Designing a minibinder against MsrB

The surface this binder covers on peptide methionine sulfoxide reductase MsrB is mostly loop, with some strand and a little helix, and it mixes aromatic side chains with charged ones. The binder is a helical chain of 74 residues. Every structure and outcome here is computed, and none has been checked by experiment.

Target sequence: MSNEADQAPTSDEEWREQLSDEEYRILRESGTEQPFSGEYVDHKDDGTYACAGCGAELFDSETKFESGCGWPSFYDVDDDRIETQLDTSHGMRRTEVRCANCGGHLGHVFEDGPEPTGKRYCINSVALEFDDE

Starting binder: QMKKEEIIKLIEDYFDESKEDFLKRALETYKDMAYGDFDWSEEEYEDLKEELKEIYEERKEKKIKELKELLEKQ

Folding the sequences together gives this model.
């Protein structure tokens, strides 16, 4: 019945109308929230984190862990829910993480995470919306 | 068998010993997340570092309070 990713905007103007200024800055302009400022940094409830822009399910609370980095962190995600993009600007290697449904910027993934994956998905809280269902 | 006060002290010591590594990781992650080709001024870096020290102490106090509440539940 419901599709959490129903009818995502396709233009910058539609996104600006739907998103708050900060959501737009993060999701559409690849901004980053200040460390420890986010709603979900210390959030521990069981449920699912969805894209704040389009509603697609992204991260499961079971993969959330305390990383100490200042952003909500997850050690795993289903590959079809996100897209990664290697950024080698100025000789630095960073892997951007985007919502697979709407292309919204979420954050970055690092290879210094815990078992079983060794990955740390470091995600802006503003890019997420929690659903306790 | 270890007393509740001894458990709390061990956790407090862990936080105190971990502070510098925590700050370094948070600052490095922010640099990587926010500005891949950005150079921070020394003043901006030190200001953020001091702000993060205060945040760390507040988070430590919160965690210790939660631990005390859990130990009283037993």
């Amino acid at each position: 019945m419901s599709n959490e990713a129903d009818q995502a905007p396709t233009s910058d103007e539609e996104w600006r109308e739907q998103l708050s200024d900060e959501e737009y800055r993060i999701l559409r302009e690849s901004g980053t929230e200040q460390p420890f400022s986010g709603e979900y940094v210390d959030h521990k409830d069981d449920g699912t984190y969805a894209c704040a822009g389009c509603g697609a399910e992204l991260f499961d609370s079971e993969t959330k862990f305390e990383s100490g980095c200042g952003w909500p962190s997850f050690y795993d995600v289903d590959d079809d829910r996100i897209e990664t993009q290697l950024d080698t600007s100025h000789g630095m290697r960073r892997t951007e993480v985007r919502c697979a449904n709407c292309g919204g910027h979420l954050g970055h993934v690092f290879e210094d995470g815990p078992e079983p994956t060794g990955k740390r998905y470091c995600i802006n809280s503003v890019a997420l919306e929690f659903d306790d269902e | 068998q270890m007393k509740k006060e001894e458990i709390i002290k061990l956790i407090e010591d862990y936080f105190d010993e971990s502070k510098e590594d925590f700050l370094k990781r948070a600052l490095e992650t922010y640099k990587d997340m926010a500005y891949g080709d950005f150079d921070w001024s020394e003043e901006e870096y030190e200001d953020l570092k001091e702000e993060l020290k205060e945040i760390y102490e507040e988070r430590k106090e919160k965690k210790i309070k939660e631990l005390k509440e859990l130990l009283e539940k037993q």

Round 1 makes G36D and D37E in the binder's first helix, and the pair outperforms the start in silico. The start has no reliable placement on MsrB. Now Glu37 forms a salt bridge with target Arg25, lies against Gly31 and Thr32, and hydrogen-bonds to the Thr32 backbone, while binder Asp36 grazes target His90 and Arg94. Glutamate's extra reach may help, though the two effects cannot be separated. Both mutations carry forward.

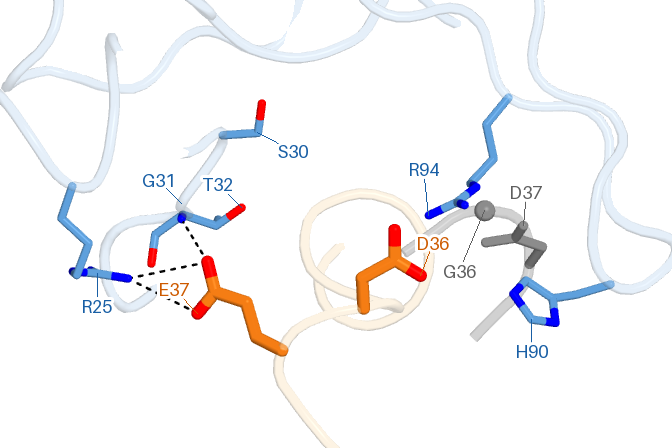
D37E and G36D near target Arg25, Thr32, His90 and Arg94, with the old binder overlaid on the new pose, old side chains gray, new ones orange and target residues blue. The close-ups each come from a single predicted structure, whose polar contacts are dashed; some don't hold up in repeat predictions, and the text doesn't count them.

Round 2 tries F22T and E37H, and predicted affinity falls. In the running best, Phe22 rests against target Phe36 and Glu37 pairs with target Arg25. The variant cannot be placed reliably, perhaps because it gives up an aromatic contact and a negative charge together.

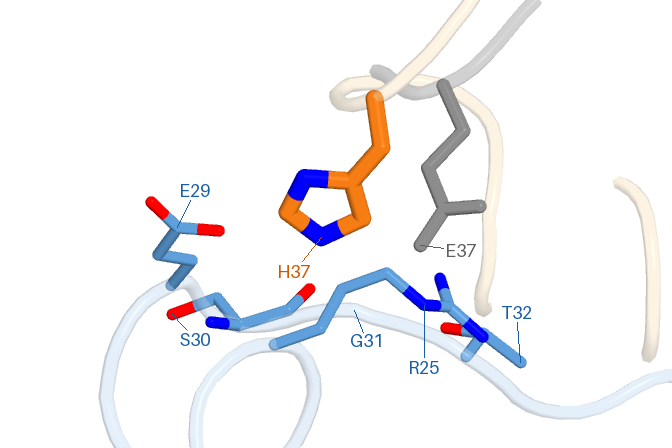
E37H beside target Arg25, Glu29 and Thr32.

In round 3, A26S and E37D are predicted to be tolerated, with no real change. Ser26 brushes target Gly68 as well as the Cys69 that alanine brushed. The shorter Asp37 only skims target Arg25 and Thr32, suggesting that the salt bridge and hydrogen bond are dispensable here. Neither mutation is kept.

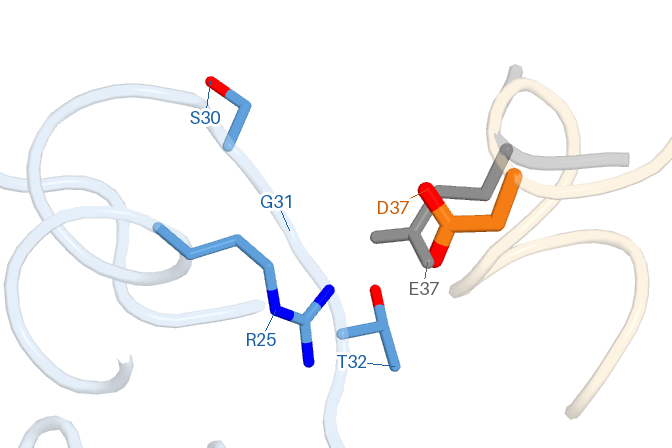
E37D beside target Arg25, Gly31 and Thr32.

Round 4 combines F22V, T29W, E51Y and L52F, and underperforms in silico. The original residues meet the target at Phe36, at Cys69, Trp71 and Phe110, at Gln34 and at Pro35, respectively. No dependable pose remains. Three larger aromatics may crowd the interface, but no single one can be blamed.

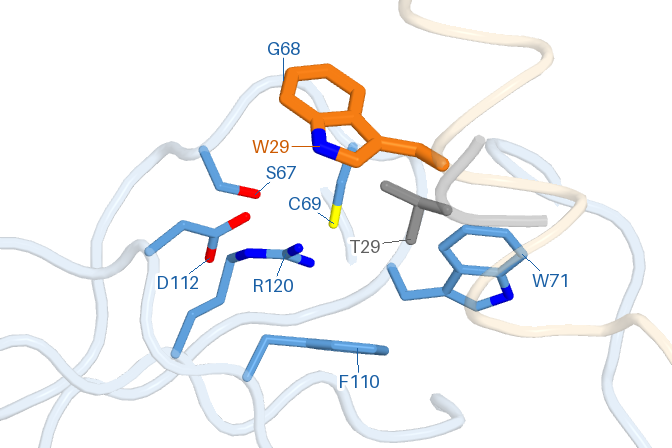
T29W among target Cys69, Trp71, Phe110 and Arg120.

For round 5, F22W with Y35E, the predicted effect is negative. Phe22 had touched target Phe36, and Tyr35 had lain against target His90 and Met92. The pose becomes uncertain; tryptophan may be too bulky, or glutamate a poor substitute for a broad ring.

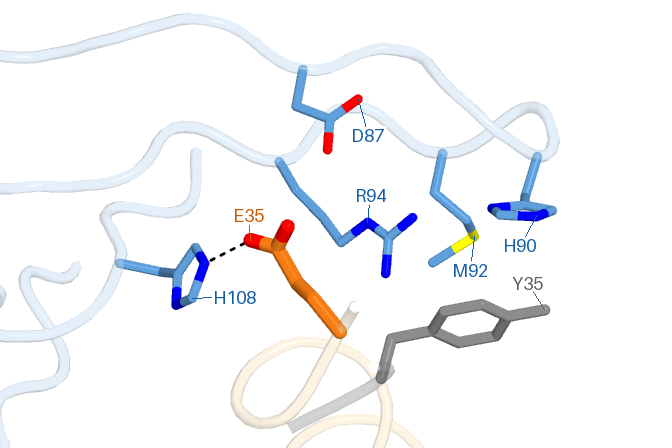
Y35E near target His90, Met92 and Arg94.

Round 6 brings M33I and E37Q, and predicted affinity falls sharply. Met33 had nestled among target Thr32, Trp71, His108 and Cys122, and branched isoleucine may not reach where flexible methionine does. Glutamine also removes the charge facing target Arg25. The variant finds no convincing placement.

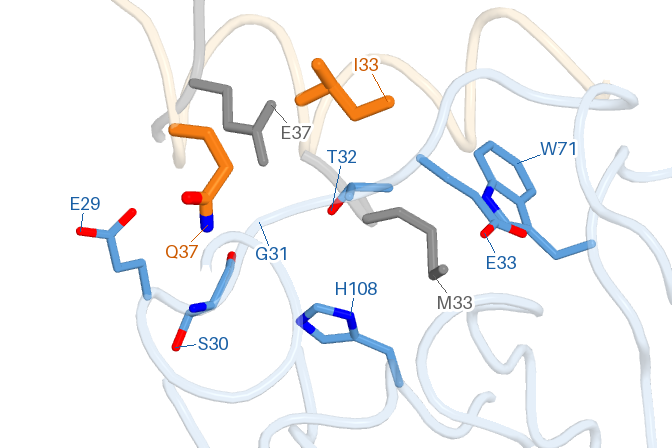
M33I and E37Q overlaid on the earlier pose, near target Thr32, Trp71 and His108.

E37G and E51R, in round 7, are predicted to be damaging. They remove the side chains that bond to target Arg25 and Thr32 and, from the second helix, to target Gln34. With the pose unresolved the cause is unclear, although glycine also tends to weaken a helix.

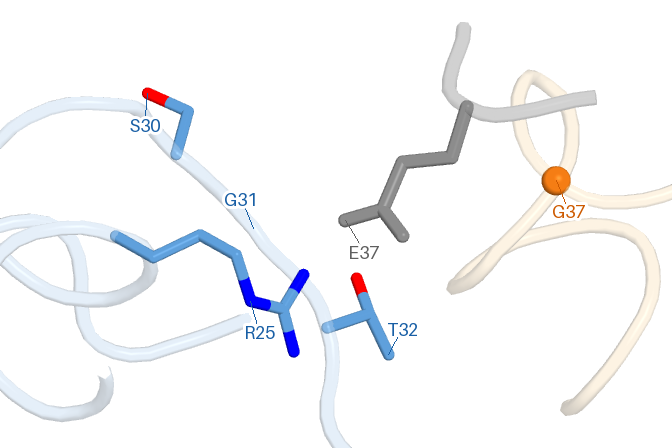
E37G beside target Arg25, Gly31 and Thr32.

Round 8, with Y30R, D32Y and Y35I, underperforms in silico. Tyr30 had covered target Pro35 and Trp71, Asp32 had met target Arg94 and Phe110, and Tyr35 had leaned on target His90 and Met92. Losing both existing rings may explain why the model no longer settles on a pose.

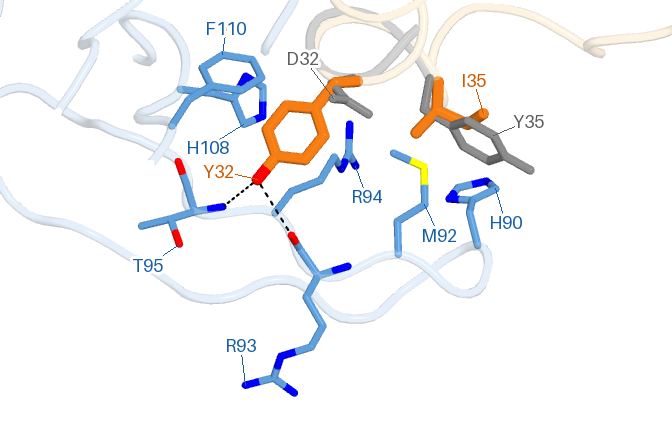
D32Y and Y35I near target His90, Met92, Arg94 and Phe110.

Round 9 introduces Y14K, F22R, D32I and K63Q, and predicted affinity rises. Ile32 keeps the backbone hydrogen bond to target Arg94 and now packs against that residue as well as Phe110, a setting that plausibly suits a nonpolar side chain. Gln63 gains a hydrogen bond to target Asp42. Arg22 only grazes target Phe36 and Gly68, but binder Tyr56 comes onto Phe36. Position 14 stays off the interface. All four mutations enter the running best, their separate contributions unknown.

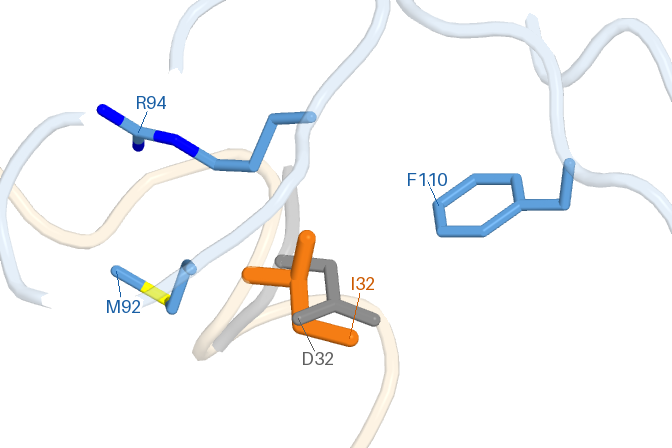
D32I beside target Met92, Arg94 and Phe110.

In round 10, R25Q, D36E and L52E have a strongly negative predicted effect. In the running best, binder Arg25 hydrogen-bonds to the backbone of target Ser67, Asp36 now bonds to target His90 and Arg94, and Leu52 covers target Pro35. Glutamine should ease repulsion from target Arg120, yet no reliable pose survives. The longer acid at 36 may fit badly, or the charge at 52 may spoil nonpolar packing.

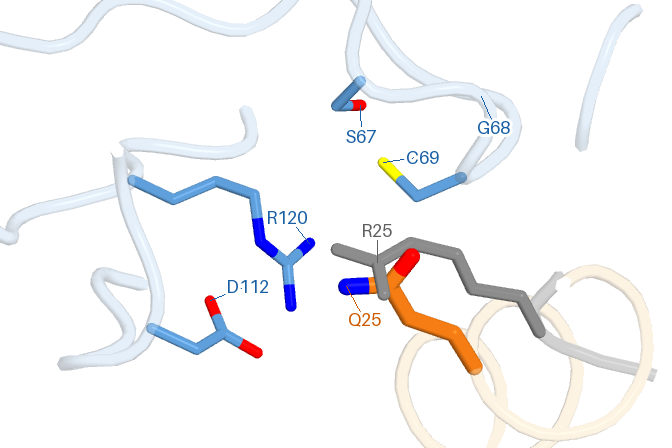
R25Q near target Ser67, Gly68 and Arg120.

Round 11 makes R25H, A26L, M33D and I55V, which are predicted to be severely damaging. Besides replacing the partner of target Ser67, they alter residues lying against target Gln34, Pro35 and Phe36, and put a charge where methionine met target Trp71, His108 and Phe110. Burying aspartate is costly, one possible reason the placement becomes doubtful.

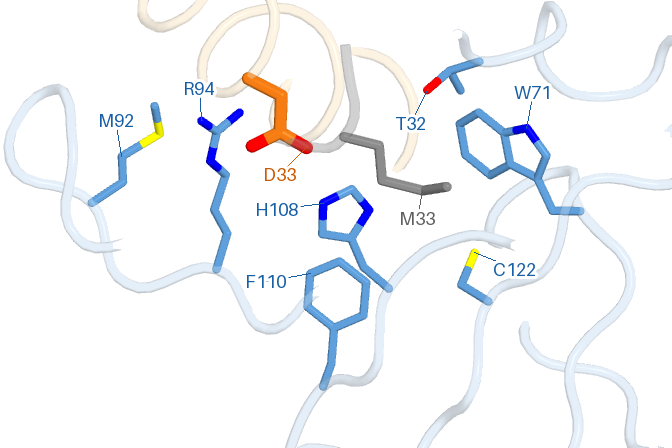
M33D overlaid on the earlier pose, among target Trp71, His108, Phe110 and Cys122.

With Y35H, D36P and R59K in round 12, predicted affinity falls steeply. Lys59 preserves arginine's contacts with target Phe36 and Asp42, so the trouble probably lies elsewhere. His35 loses tyrosine's hold on target His90 and Met92. Pro36 trades a hydrogen bond and salt bridge for packing against target Met92 and Arg94. Binder Glu37 also loses its bonds to target Arg25 and Thr32 and touches His90, as though proline distorts the helix.

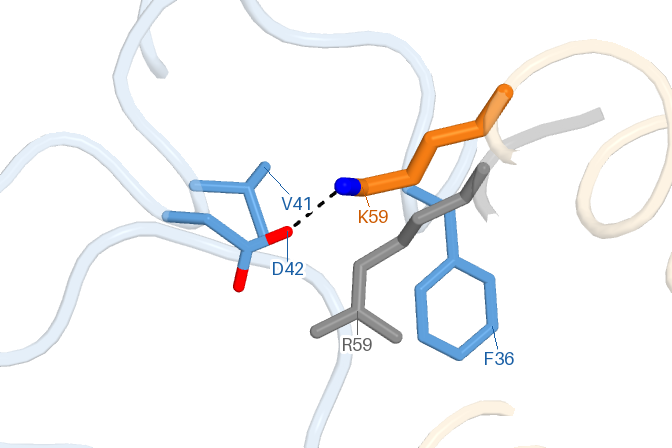
R59K beside target Phe36, Val41 and Asp42.

Round 13 tests L23K, M33I, A34L and D36G, and underperforms badly in silico. Leu23 had scarcely met the target, but Met33 and Ala34 sat against target Thr32, and Asp36 engaged target His90 and Arg94. No trustworthy pose emerges. Isoleucine at 33 is again a suspect, though again not tested alone.

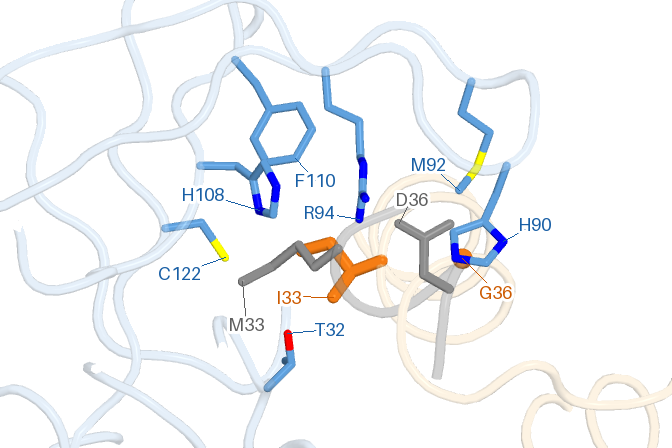
M33I and D36G near target Thr32, His90, Arg94 and His108.

Round 14 puts I55A, R59L and E66K in the second helix, and the set is predicted to be highly advantageous. Ala55 keeps contact with target Gln34 but releases Phe36. Leu59 lies against target Phe36 and Asp42, and the salt bridge to Asp42 passes from binder Arg59 to binder Arg22. Position 66 makes no lasting contact before or after. Smaller side chains may let the helices settle better around Phe36. All three mutations are kept.

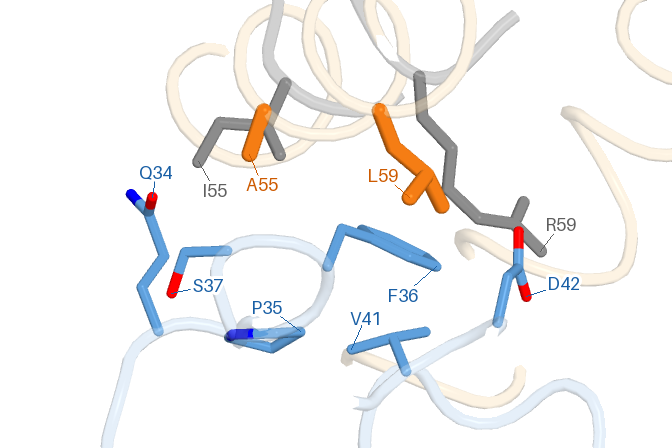
R59L and I55A near target Gln34, Phe36 and Asp42.

The predicted effect of round 15, L23F with I32V and L59P, is strongly negative. Leu23 had brushed target Phe36, Ile32 had packed against target Arg94 and Phe110, and Leu59 against target Phe36 and Asp42. The pose is now uncertain. Proline probably disrupts the second helix, and valine offers less packing surface.

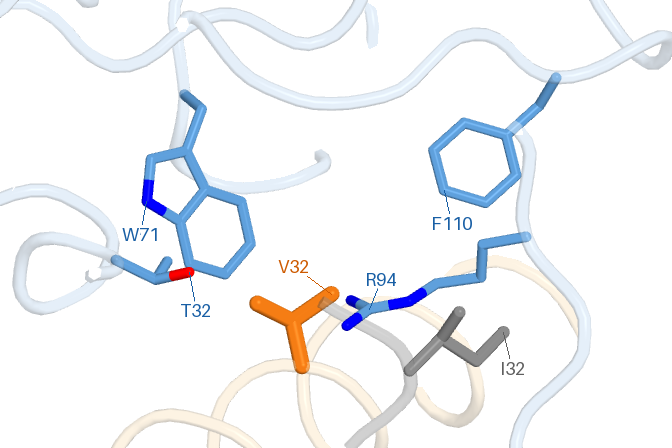
I32V near target Trp71, Arg94 and Phe110.

Round 16 makes R22M, L23V, A26V and L52G, and predicted affinity falls a long way. Met22 retains target Gly68 but loses Phe36 and the Asp42 salt bridge. Val26 moves from target Pro35 and Phe36 to Cys69, while Val23 and Gly52 lose touch altogether. The binder shifts, also breaking the backbone hydrogen bond from its Ile32 to target Arg94, which suggests these positions together help set its register.

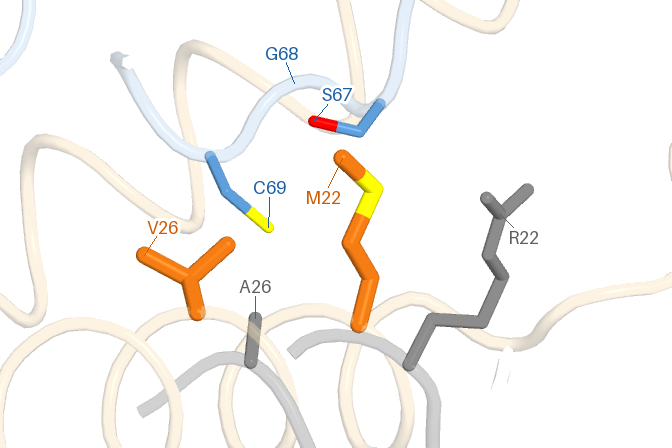
R22M and A26V near target Ser67, Gly68 and Cys69, with the old binder overlaid on the new pose.

In round 17, L52R and Y56D are predicted to be very damaging. Leu52 and Tyr56 had covered target Pro35 and Phe36. Charged side chains are presumably poor partners for those nonpolar rings, and the binder has no credible placement.

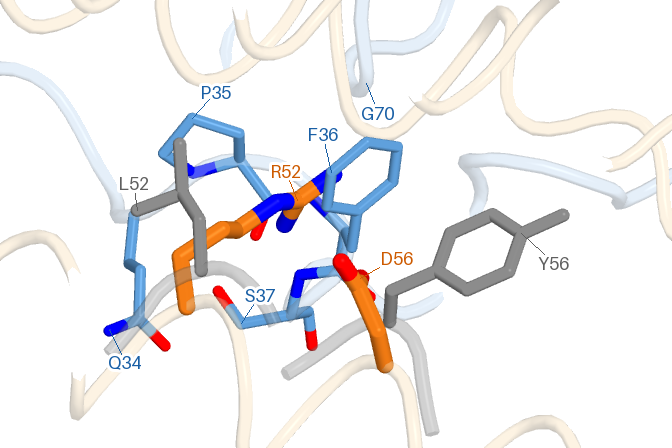
L52R and Y56D overlaid on the earlier pose, near target Gln34, Pro35 and Phe36.

The best design overall comes from round 14 and far outperforms the start in silico, with a confidently modelled interface. It carries Y14K, F22R, D32I, G36D, D37E, I55A, R59L, K63Q and E66K.

Final binder: QMKKEEIIKLIEDKFDESKEDRLKRALETYKIMAYDEFDWSEEEYEDLKEELKEAYEELKEKQIKKLKELLEKQ

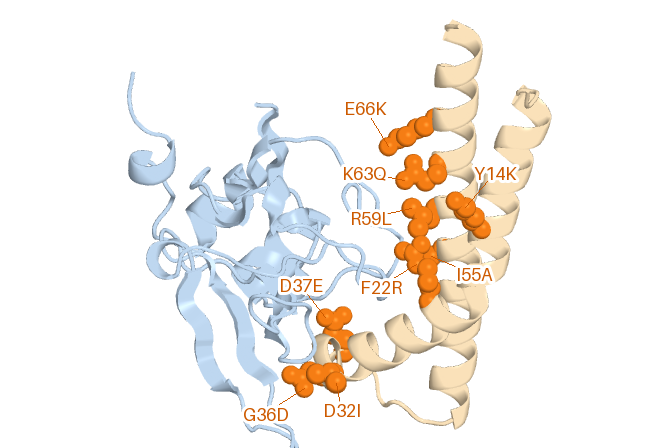
The final complex, with the target pale blue, the binder pale orange and side chains that differ from the start as orange spheres.

The predictions favor a nonpolar core with complementary charges around it, though every preference is inferred from mutations made in groups. On the first helix, that means a flexible Met33 among target Trp71, His108, Phe110 and Cys122, flanked by a compact Thr29, an aromatic Tyr30 and a nonpolar Ile32, with Tyr35 on target His90 and Met92. Target Pro35 and Phe36 are best covered by the binder's Leu52, Tyr56 and Leu59, with small residues at 26 and 55. At the rim, the models favor Arg22 facing target Asp42, Asp36 facing target Arg94, and either acid at 37 near target Arg25. They disfavor charges in the nonpolar core, extra bulk at 26, 29 or 34, loss of the interface tyrosines, and proline or glycine at contacting helix positions.